Q: What are the two sequences?

A: The target is a NUDIX hydrolase from the FCB group: MASDHNAHHPGGVRFCERCSAELVLKPVEGHSRSVCPACGFVVYLDPKVAAGVIVTLEDEVVLLKRGIEPGFGKWVFPGGYVDRGEQVEAAAAREAMEEVGLEVEIEDLLGVYSYPNVTAVLVVYTGAVVGGRLQGNFEALEVRTYPPVRIPWSELAFRSTVEALRAWVARYAENGR

The starting design is a 75-residue minibinder: MSKKKKLAKEIAQEIGKLNSKYIPGYVYNYNKDKMTEEQQIEHIASLVKTAKESGNKELEKKVAEAIIKKLKEHQ

A model of the two together, with the target as the first chain:
């Protein structure tokens, strides 16, 4: 439940970004949206898009322990937000290099993970390591590989992490027996 | 940085170095000035847990010895 008396404006945007006029709520194509009464600007709240990639070294999945919130001290696969104008698969590969030091060629789309009342949509790929050396950055406290049977399920950071790794194990790890 | 916070960072770095040496496919990296004191303690506990879960008795012994050594050096 929102605690702000202006919670009627979605996302808390109360003033027009173009002209600074106070916004009003109006029906726009069947939705209540914040609209500028002076210039007609309509506020559309878009989701954040994140990209991740599951990669292996010697049949073990590469995970990193988060050094930032949310999920501090919990495990994830490499990933992060997609920049405006960036291809989603390019963001996944870029994050792998930045976070775990691995050069990755993107292979399959594994899945798209989104949930009610969660602002981020996560697109997860599989990838093949083609270079680099395993290392972390300031956002990754530890980086290590796990064989599929030792994935630390109770220590994974997010619902999307759990669901993506389950899908990966079901689809790919049975072939690595 | 407080004396206790600096000690915690040094302990974490020593354990991380040991884990990296003895655990295949493990890399420790430091997080600059992003941790609260509570997060530093949790981080050290996690690093020790990682060493224990490796099953490597030599690593476990070296981690304990490194902690004791660092505590003595900061007396």
């Amino acid at each position: 439940m929102a605690s702000d008396h202006n919670a009627h404006h979605p996302g808390g945007v109360r003033f027009c970004e173009r002209c600074s006029a106070e916004l009003v709520l109006k029906p726009v194509e069947g939705h209540s949206r914040s609209v500028c009464p002076a210039c007609g600007f309509v506020v559309y709240l878009d989701p954040k898009v994140a990209a991740g990639v599951i990669v292996t070294l010697e049949d073990e999945v590469v995970l990193l322990k988060r050094g930032i919130e949310p999920g501090f001290g919990k495990w994830v696969f490499p990933g992060g937000y997609v920049d405006r104008g960036e291809q989603v698969e390019a963001a996944a590969a870029r994050e792998a290099m930045e976070e775990v030091g691995l050069e990755v060629e993107i292979e399959d789309l594994l899945g798209v993970y989104s949930y009610p009342n969660v602002t981020a949509v996560l697109v997860v790929y599989t990838g093949a390591v083609v270079g680099g050396r395993l290392q972390g950055n300031f956002e990754a406290l530890e980086v290590r590989t796990y064989p599929p049977v030792r994935i630390p399920w109770s220590e994974l950071a997010f619902r999307s992490t759990v669901e993506a790794l389950r899908a990966w194990v079901a689809r790919y790890a049975e072939n690595g027996r | 940085m407080s004396k206790k916070k600096k000690l915690a960072k040094e302990i974490a770095q020593e354990i991380g170095k040991l884990n990296s040496k003895y655990i295949p496919g493990y890399v420790y990296n430091y997080n600059k000035d992003k941790m609260t004191e509570e997060q530093q303690i949790e981080h050290i506990a996690s690093l020790v847990k990682t060493a224990k879960e490796s099953g490597n008795k030599e690593l476990e012994k070296k981690v304990a010895e490194a902690i004791i050594k660092k505590l003595k050096e900061h007396q």

Q: Where does the binder sit?

A: It lies against the target's strand from L141 to T145, the loop leading into it, and nearby K65, E69, F72 and E155. A binder loop runs along that strand, with G25, V27 and N29 making backbone hydrogen bonds to the target's T145, V143 and L141. The binder's second helix supplies further side-chain contacts. Every structure and outcome here is a computed prediction, with no binding measurements behind it.

Q: What happens with M35I and E42Q together?

A: The variant is more likely to bind, by the model, and becomes the incumbent. In the binder's loop, I35 rests against the target's F72, as methionine does. On the second helix, E42 only grazes that ring, whereas Q42 settles against it. The binder's Y30 also gains contact with the target's E139 and A140, while N29 loses its hydrogen bonds to N137 and L141. A neutral amide may suit the aromatic surface better than a charge, but neither substitution can be credited alone.

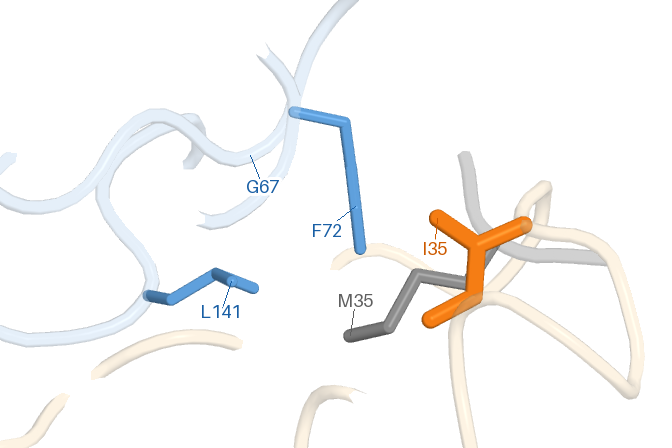
M35I beside the target's G67, F72 and L141, with the old side chain gray, the new one orange and target residues blue. The close-ups each come from a single predicted structure, whose polar contacts are dashed; the description keeps to bonds found in a majority of the models.

Q: What about Y26H, in the binder's loop?

A: The model rates it less likely to bind, so tyrosine stays. Histidine keeps both the hydrogen bond to the target's E142 and the packing against E142 and R144, and the binder's T50 gains contact with E142. The contacts do not explain the decline, though the smaller ring may cover this surface less well.

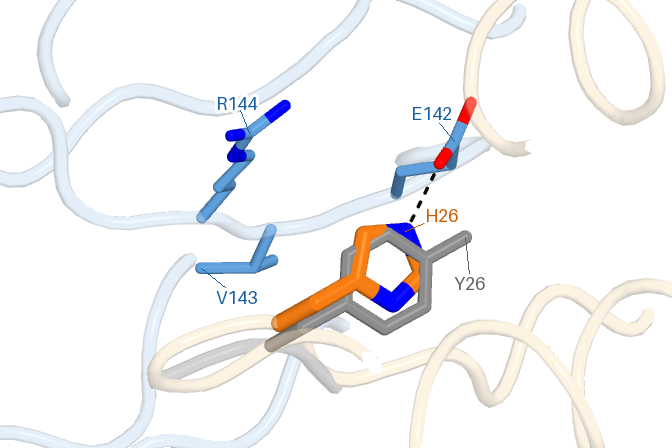
Y26H with the target's E142, V143 and R144.

Q: And H43L, on the second helix?

A: Predicted binding becomes far less likely, and the variant is dropped. H43 lies against the target's L141, which might seem a natural partner for leucine, yet the model can no longer place the binder reliably. Histidine's flat shape or polar nitrogens may matter, but there are no trustworthy new contacts to examine.

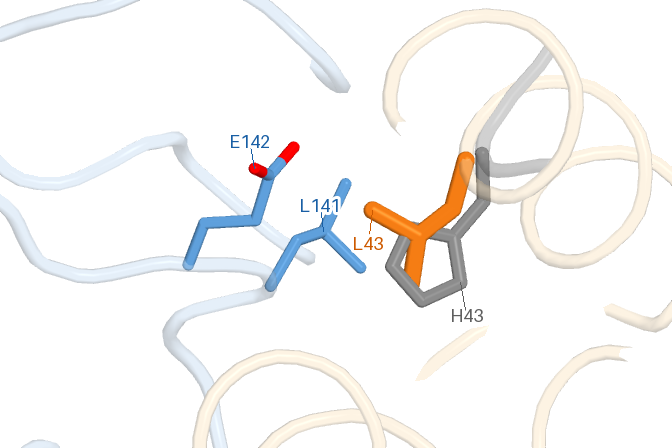
H43L laid onto the earlier design's pose, near the target's L141 and E142.

Q: How does G25D fare alongside H43E?

A: This pair is far less likely to bind, by the model, and is not kept. In the incumbent, G25 bonds to the backbone of the target's T145 and H43 touches L141; the variant has no dependable placement. Adding acids near a site rich in glutamates could be unfavorable, as could losing glycine or histidine. Their effects cannot be separated here.

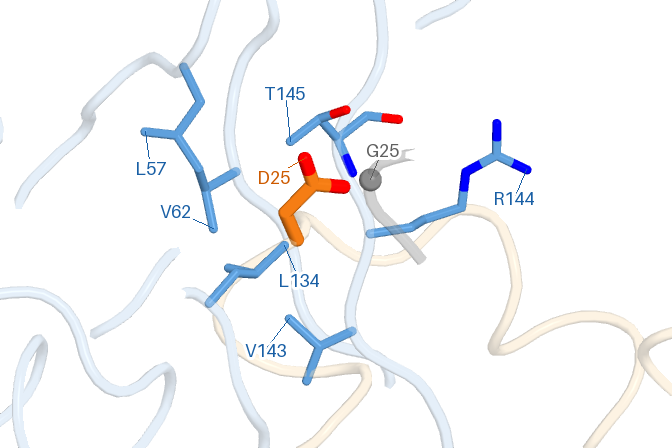
G25D laid onto the earlier design's pose, with target residues including L134, V143 and T145.

Q: What does K34G do in the binder's loop?

A: It makes the design more likely to bind in the prediction, and this variant takes over as incumbent. Neither lysine nor glycine holds a lasting contact with the target, so the interface offers no direct explanation. Glycine may let the loop turn more comfortably just before position 35.

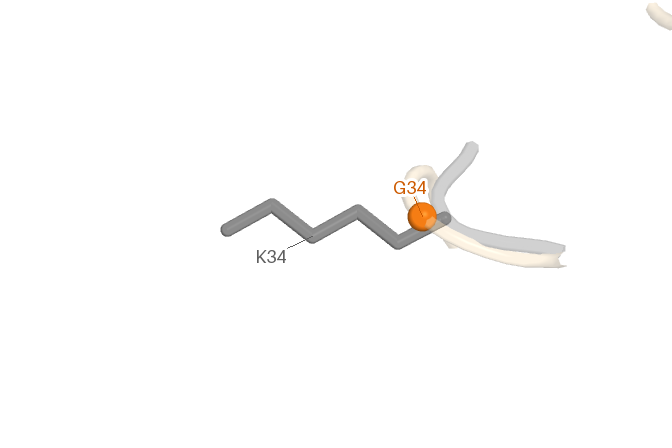
K34G, with no target residue close enough to be drawn.

Q: What follows from Y28F, in the same loop?

A: By the model, the variant is far less likely to bind, so Y28 remains. Tyrosine nestles against the target's L141, while phenylalanine only brushes it. The binder's Y30 also loses contact with F138, E139 and A140, although N29 regains its backbone bond to L141 and K32 meets F138. Only a hydroxyl is removed, and it shows no hydrogen bond to the target, so it may instead help hold the binder's loop in shape.

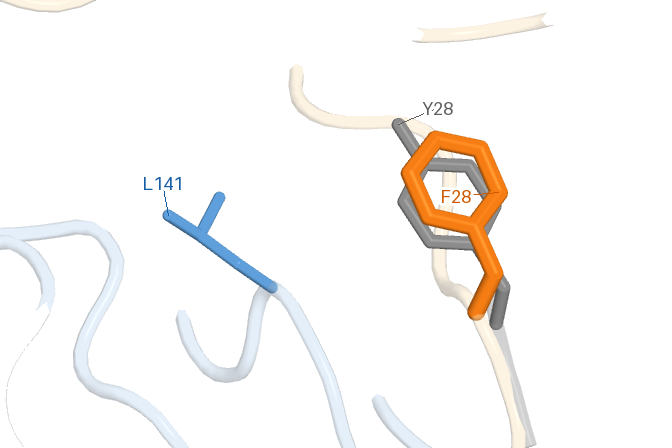
Y28F next to the target's L141.

Q: And its neighbor, with V27I?

A: The computed chance of binding falls sharply, and valine is retained. Isoleucine keeps the backbone bond to the target's V143 and the contact with L134, but loses Q135. The binder's Y28 leaves L141 and Y30 leaves F138 and E139, even as N29 gains hydrogen bonds to the target's backbone. The extra carbon may be enough to shift the loop in a tight space.

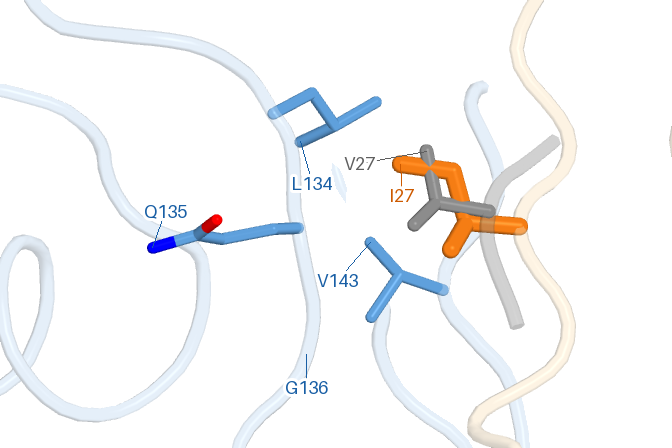
V27I among the target's L134, Q135, G136 and V143.

Q: What happens with I35L?

A: The model finds this variant more likely to bind, and it is the new incumbent, carrying Q42 and G34 along. Leucine lies against the target's F72 just as isoleucine does, and the binder's Q39 loses its hydrogen bond to E69, so the contacts do not account for the gain. Leucine branches farther from the backbone, which may suit the ring or the binder's own loop better.

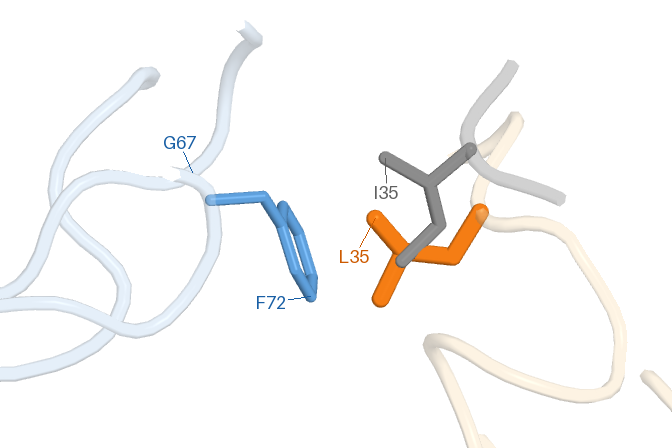
I35L near the target's G67 and F72.

Q: How does G25N turn out?

A: It is less likely to bind, by the model, and glycine stays. Asparagine preserves the backbone bond to the target's T145 and adds packing there. Farther along, however, the binder's Y28 loses L141, and N29 trades G136 for bonds to N137, A140 and L141. A side chain at position 25 may restrict a backbone shape that glycine adopts easily.

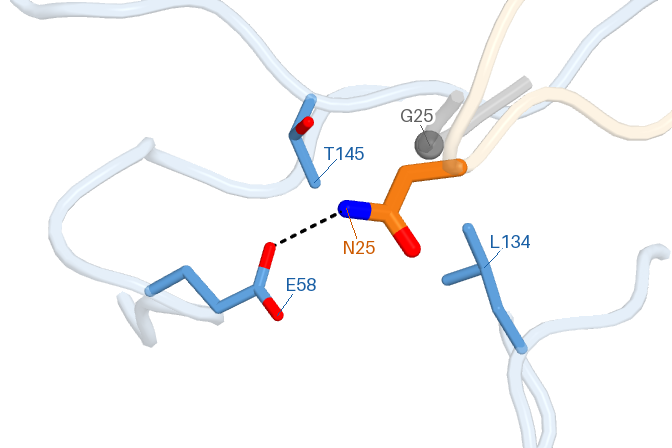
G25N with the target's E58, L134 and T145.

Q: What about Y26S?

A: Serine leaves the design far less likely to bind in the model, and is rejected. It still touches the target's R144, but loses both the hydrogen bond and the packing with E142. The binder's V27 also loses Q135, Y28 loses L141, and N29 changes partners. Taken with Y26H, this suggests that tyrosine's size and reach matter, and that a hydroxyl alone cannot replace them.

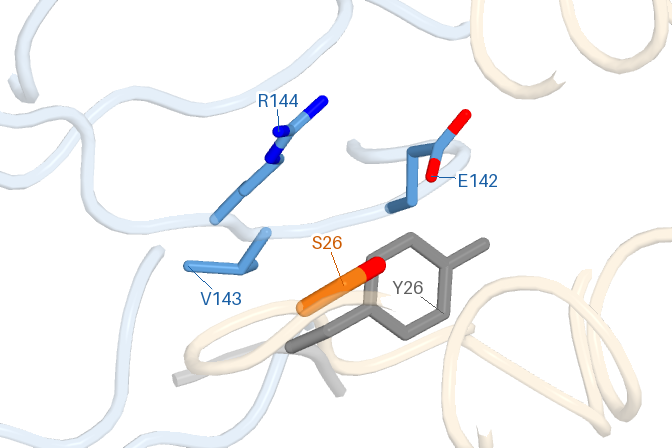
Y26S beside the target's E142, V143 and R144.

Q: What does L18I do on the first helix?

A: The variant is about as likely to bind as the incumbent, by the model, and is not adopted. Neither residue makes steady contact with the target, and the helix appears to tolerate either hydrophobic shape.

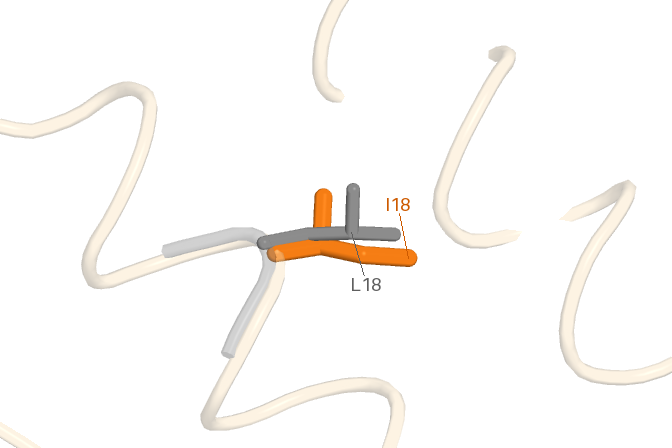
L18I, with no target residue near enough to show.

Q: And Y28F combined with K52E?

A: Together they make predicted binding far less likely, leaving the incumbent in place. F28 only skims the target's L141 and E142, Y30 loses F138, and N29 moves from G136 to other backbone partners. Position 52, on the second helix, has no stable target contact with either charge. The result resembles Y28F alone, so the separate effect of K52E is unknown.

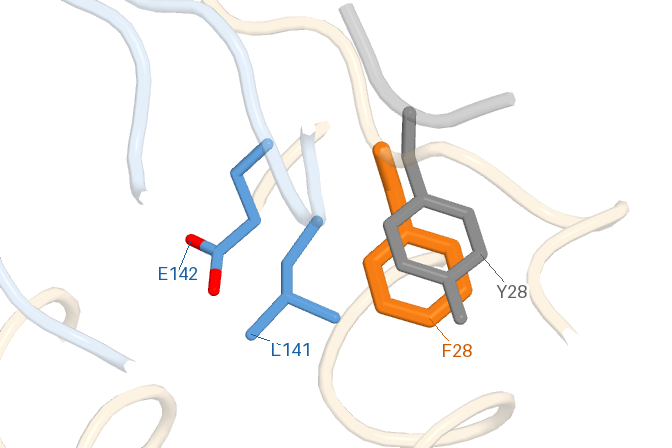
Y28F from the variant with K52E, near the target's L141 and E142.

Q: What about K4S with Y28F?

A: The model judges this pair far less likely to bind, and it is set aside. Position 4, on the first helix, makes no steady target contact as lysine or serine. F28 again has little hold on the target's L141, while the binder's N29 leaves G136 and Y30 leaves F138. Y28F is the likelier cause, since K4S is never tested alone.

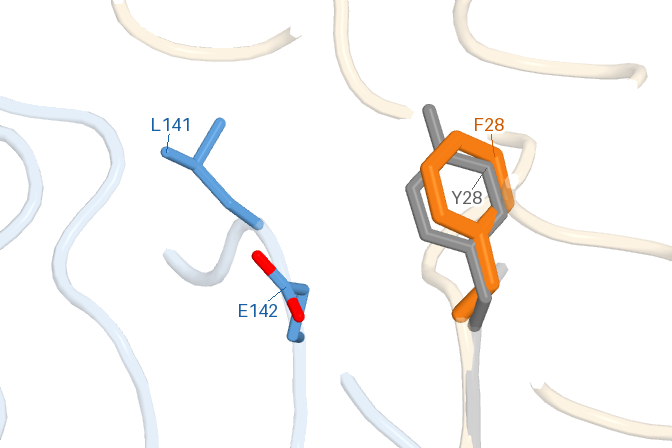
Y28F from the variant with K4S, beside the target's L141 and E142.

Q: How does Y28F fare by itself, now that the incumbent has L35?

A: It is again far less likely to bind, by the model, and is discarded. Close packing with the target's L141 gives way to glancing contact with L141 and E142. The binder's V27 loses Q135 and N29 loses G136, and neither N29's new bonds nor I23's new contact with R144 compensates. The penalty therefore needs no accompanying substitution.

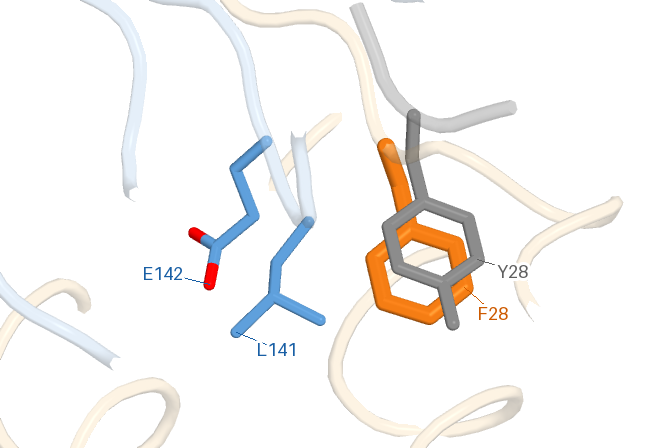
Y28F with the target's L141 and E142.

Q: And S20N, on the first helix?

A: The predicted likelihood of binding is essentially unchanged, so the incumbent stands. One small polar residue replaces another, and neither engages the target consistently.

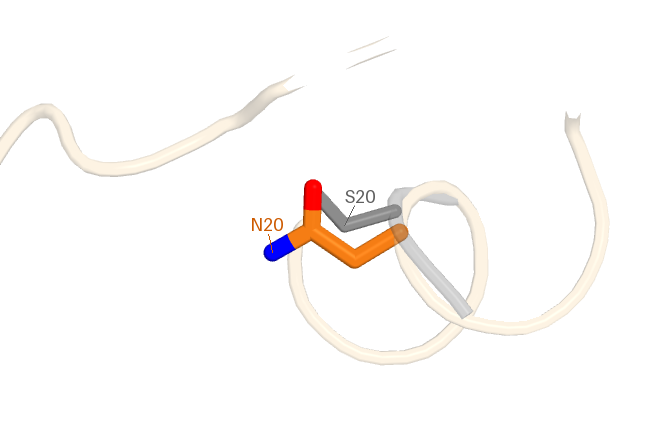
S20N, with no target residue close enough to appear.

Q: Which design comes out best overall?

A: The one carrying K34G, M35L and E42Q relative to the start. It is far more likely to bind than the starting design, by the model, and its interface is predicted with confidence.

Its sequence is: MSKKKKLAKEIAQEIGKLNSKYIPGYVYNYNKDGLTEEQQIQHIASLVKTAKESGNKELEKKVAEAIIKKLKEHQ

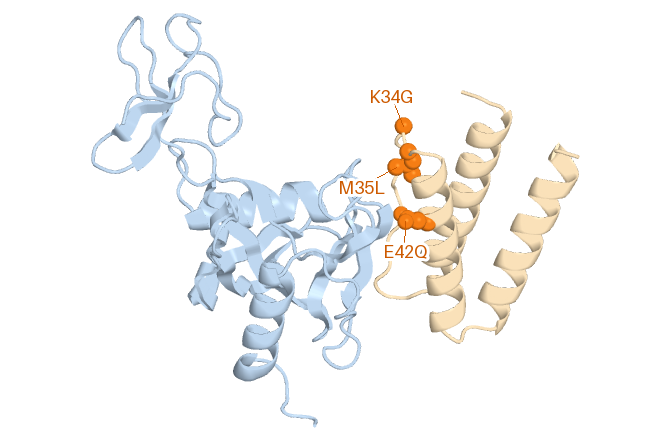
The whole final complex, with the target pale blue, the binder pale orange and side chains that differ from the start as orange spheres.

Q: What does this target want from a binder?

A: The predictions favor a loop that pairs with the target's strand and keeps a precise set of side chains. That means glycine at binder position 25 beside T145, tyrosine at 26 across E142 and R144, a compact valine at 27 against L134 and Q135, and tyrosine at 28 against L141. The binder's N29 bonds to G136, Y30 covers F138 through L141, and K32 forms a salt bridge with E139, though these positions are not varied.

The model also prefers glycine at 34, leucine at 35 against the target's F72, and histidine at 43 against L141. Q42 arrives in a favorable pair but has no steady contact in the final design. The second helix adds untested polar contacts, from S46 to the target's K65 and E142, from T50 to E142, and from K49 to E155.

The predictions argue against shrinking Y26, enlarging G25 or V27, removing the Y28 hydroxyl, or replacing H43 with leucine. Extra backbone bonds from N29 are a poor guide, since they repeatedly appear in less favored variants in which Y28 loses its hold on the target's L141.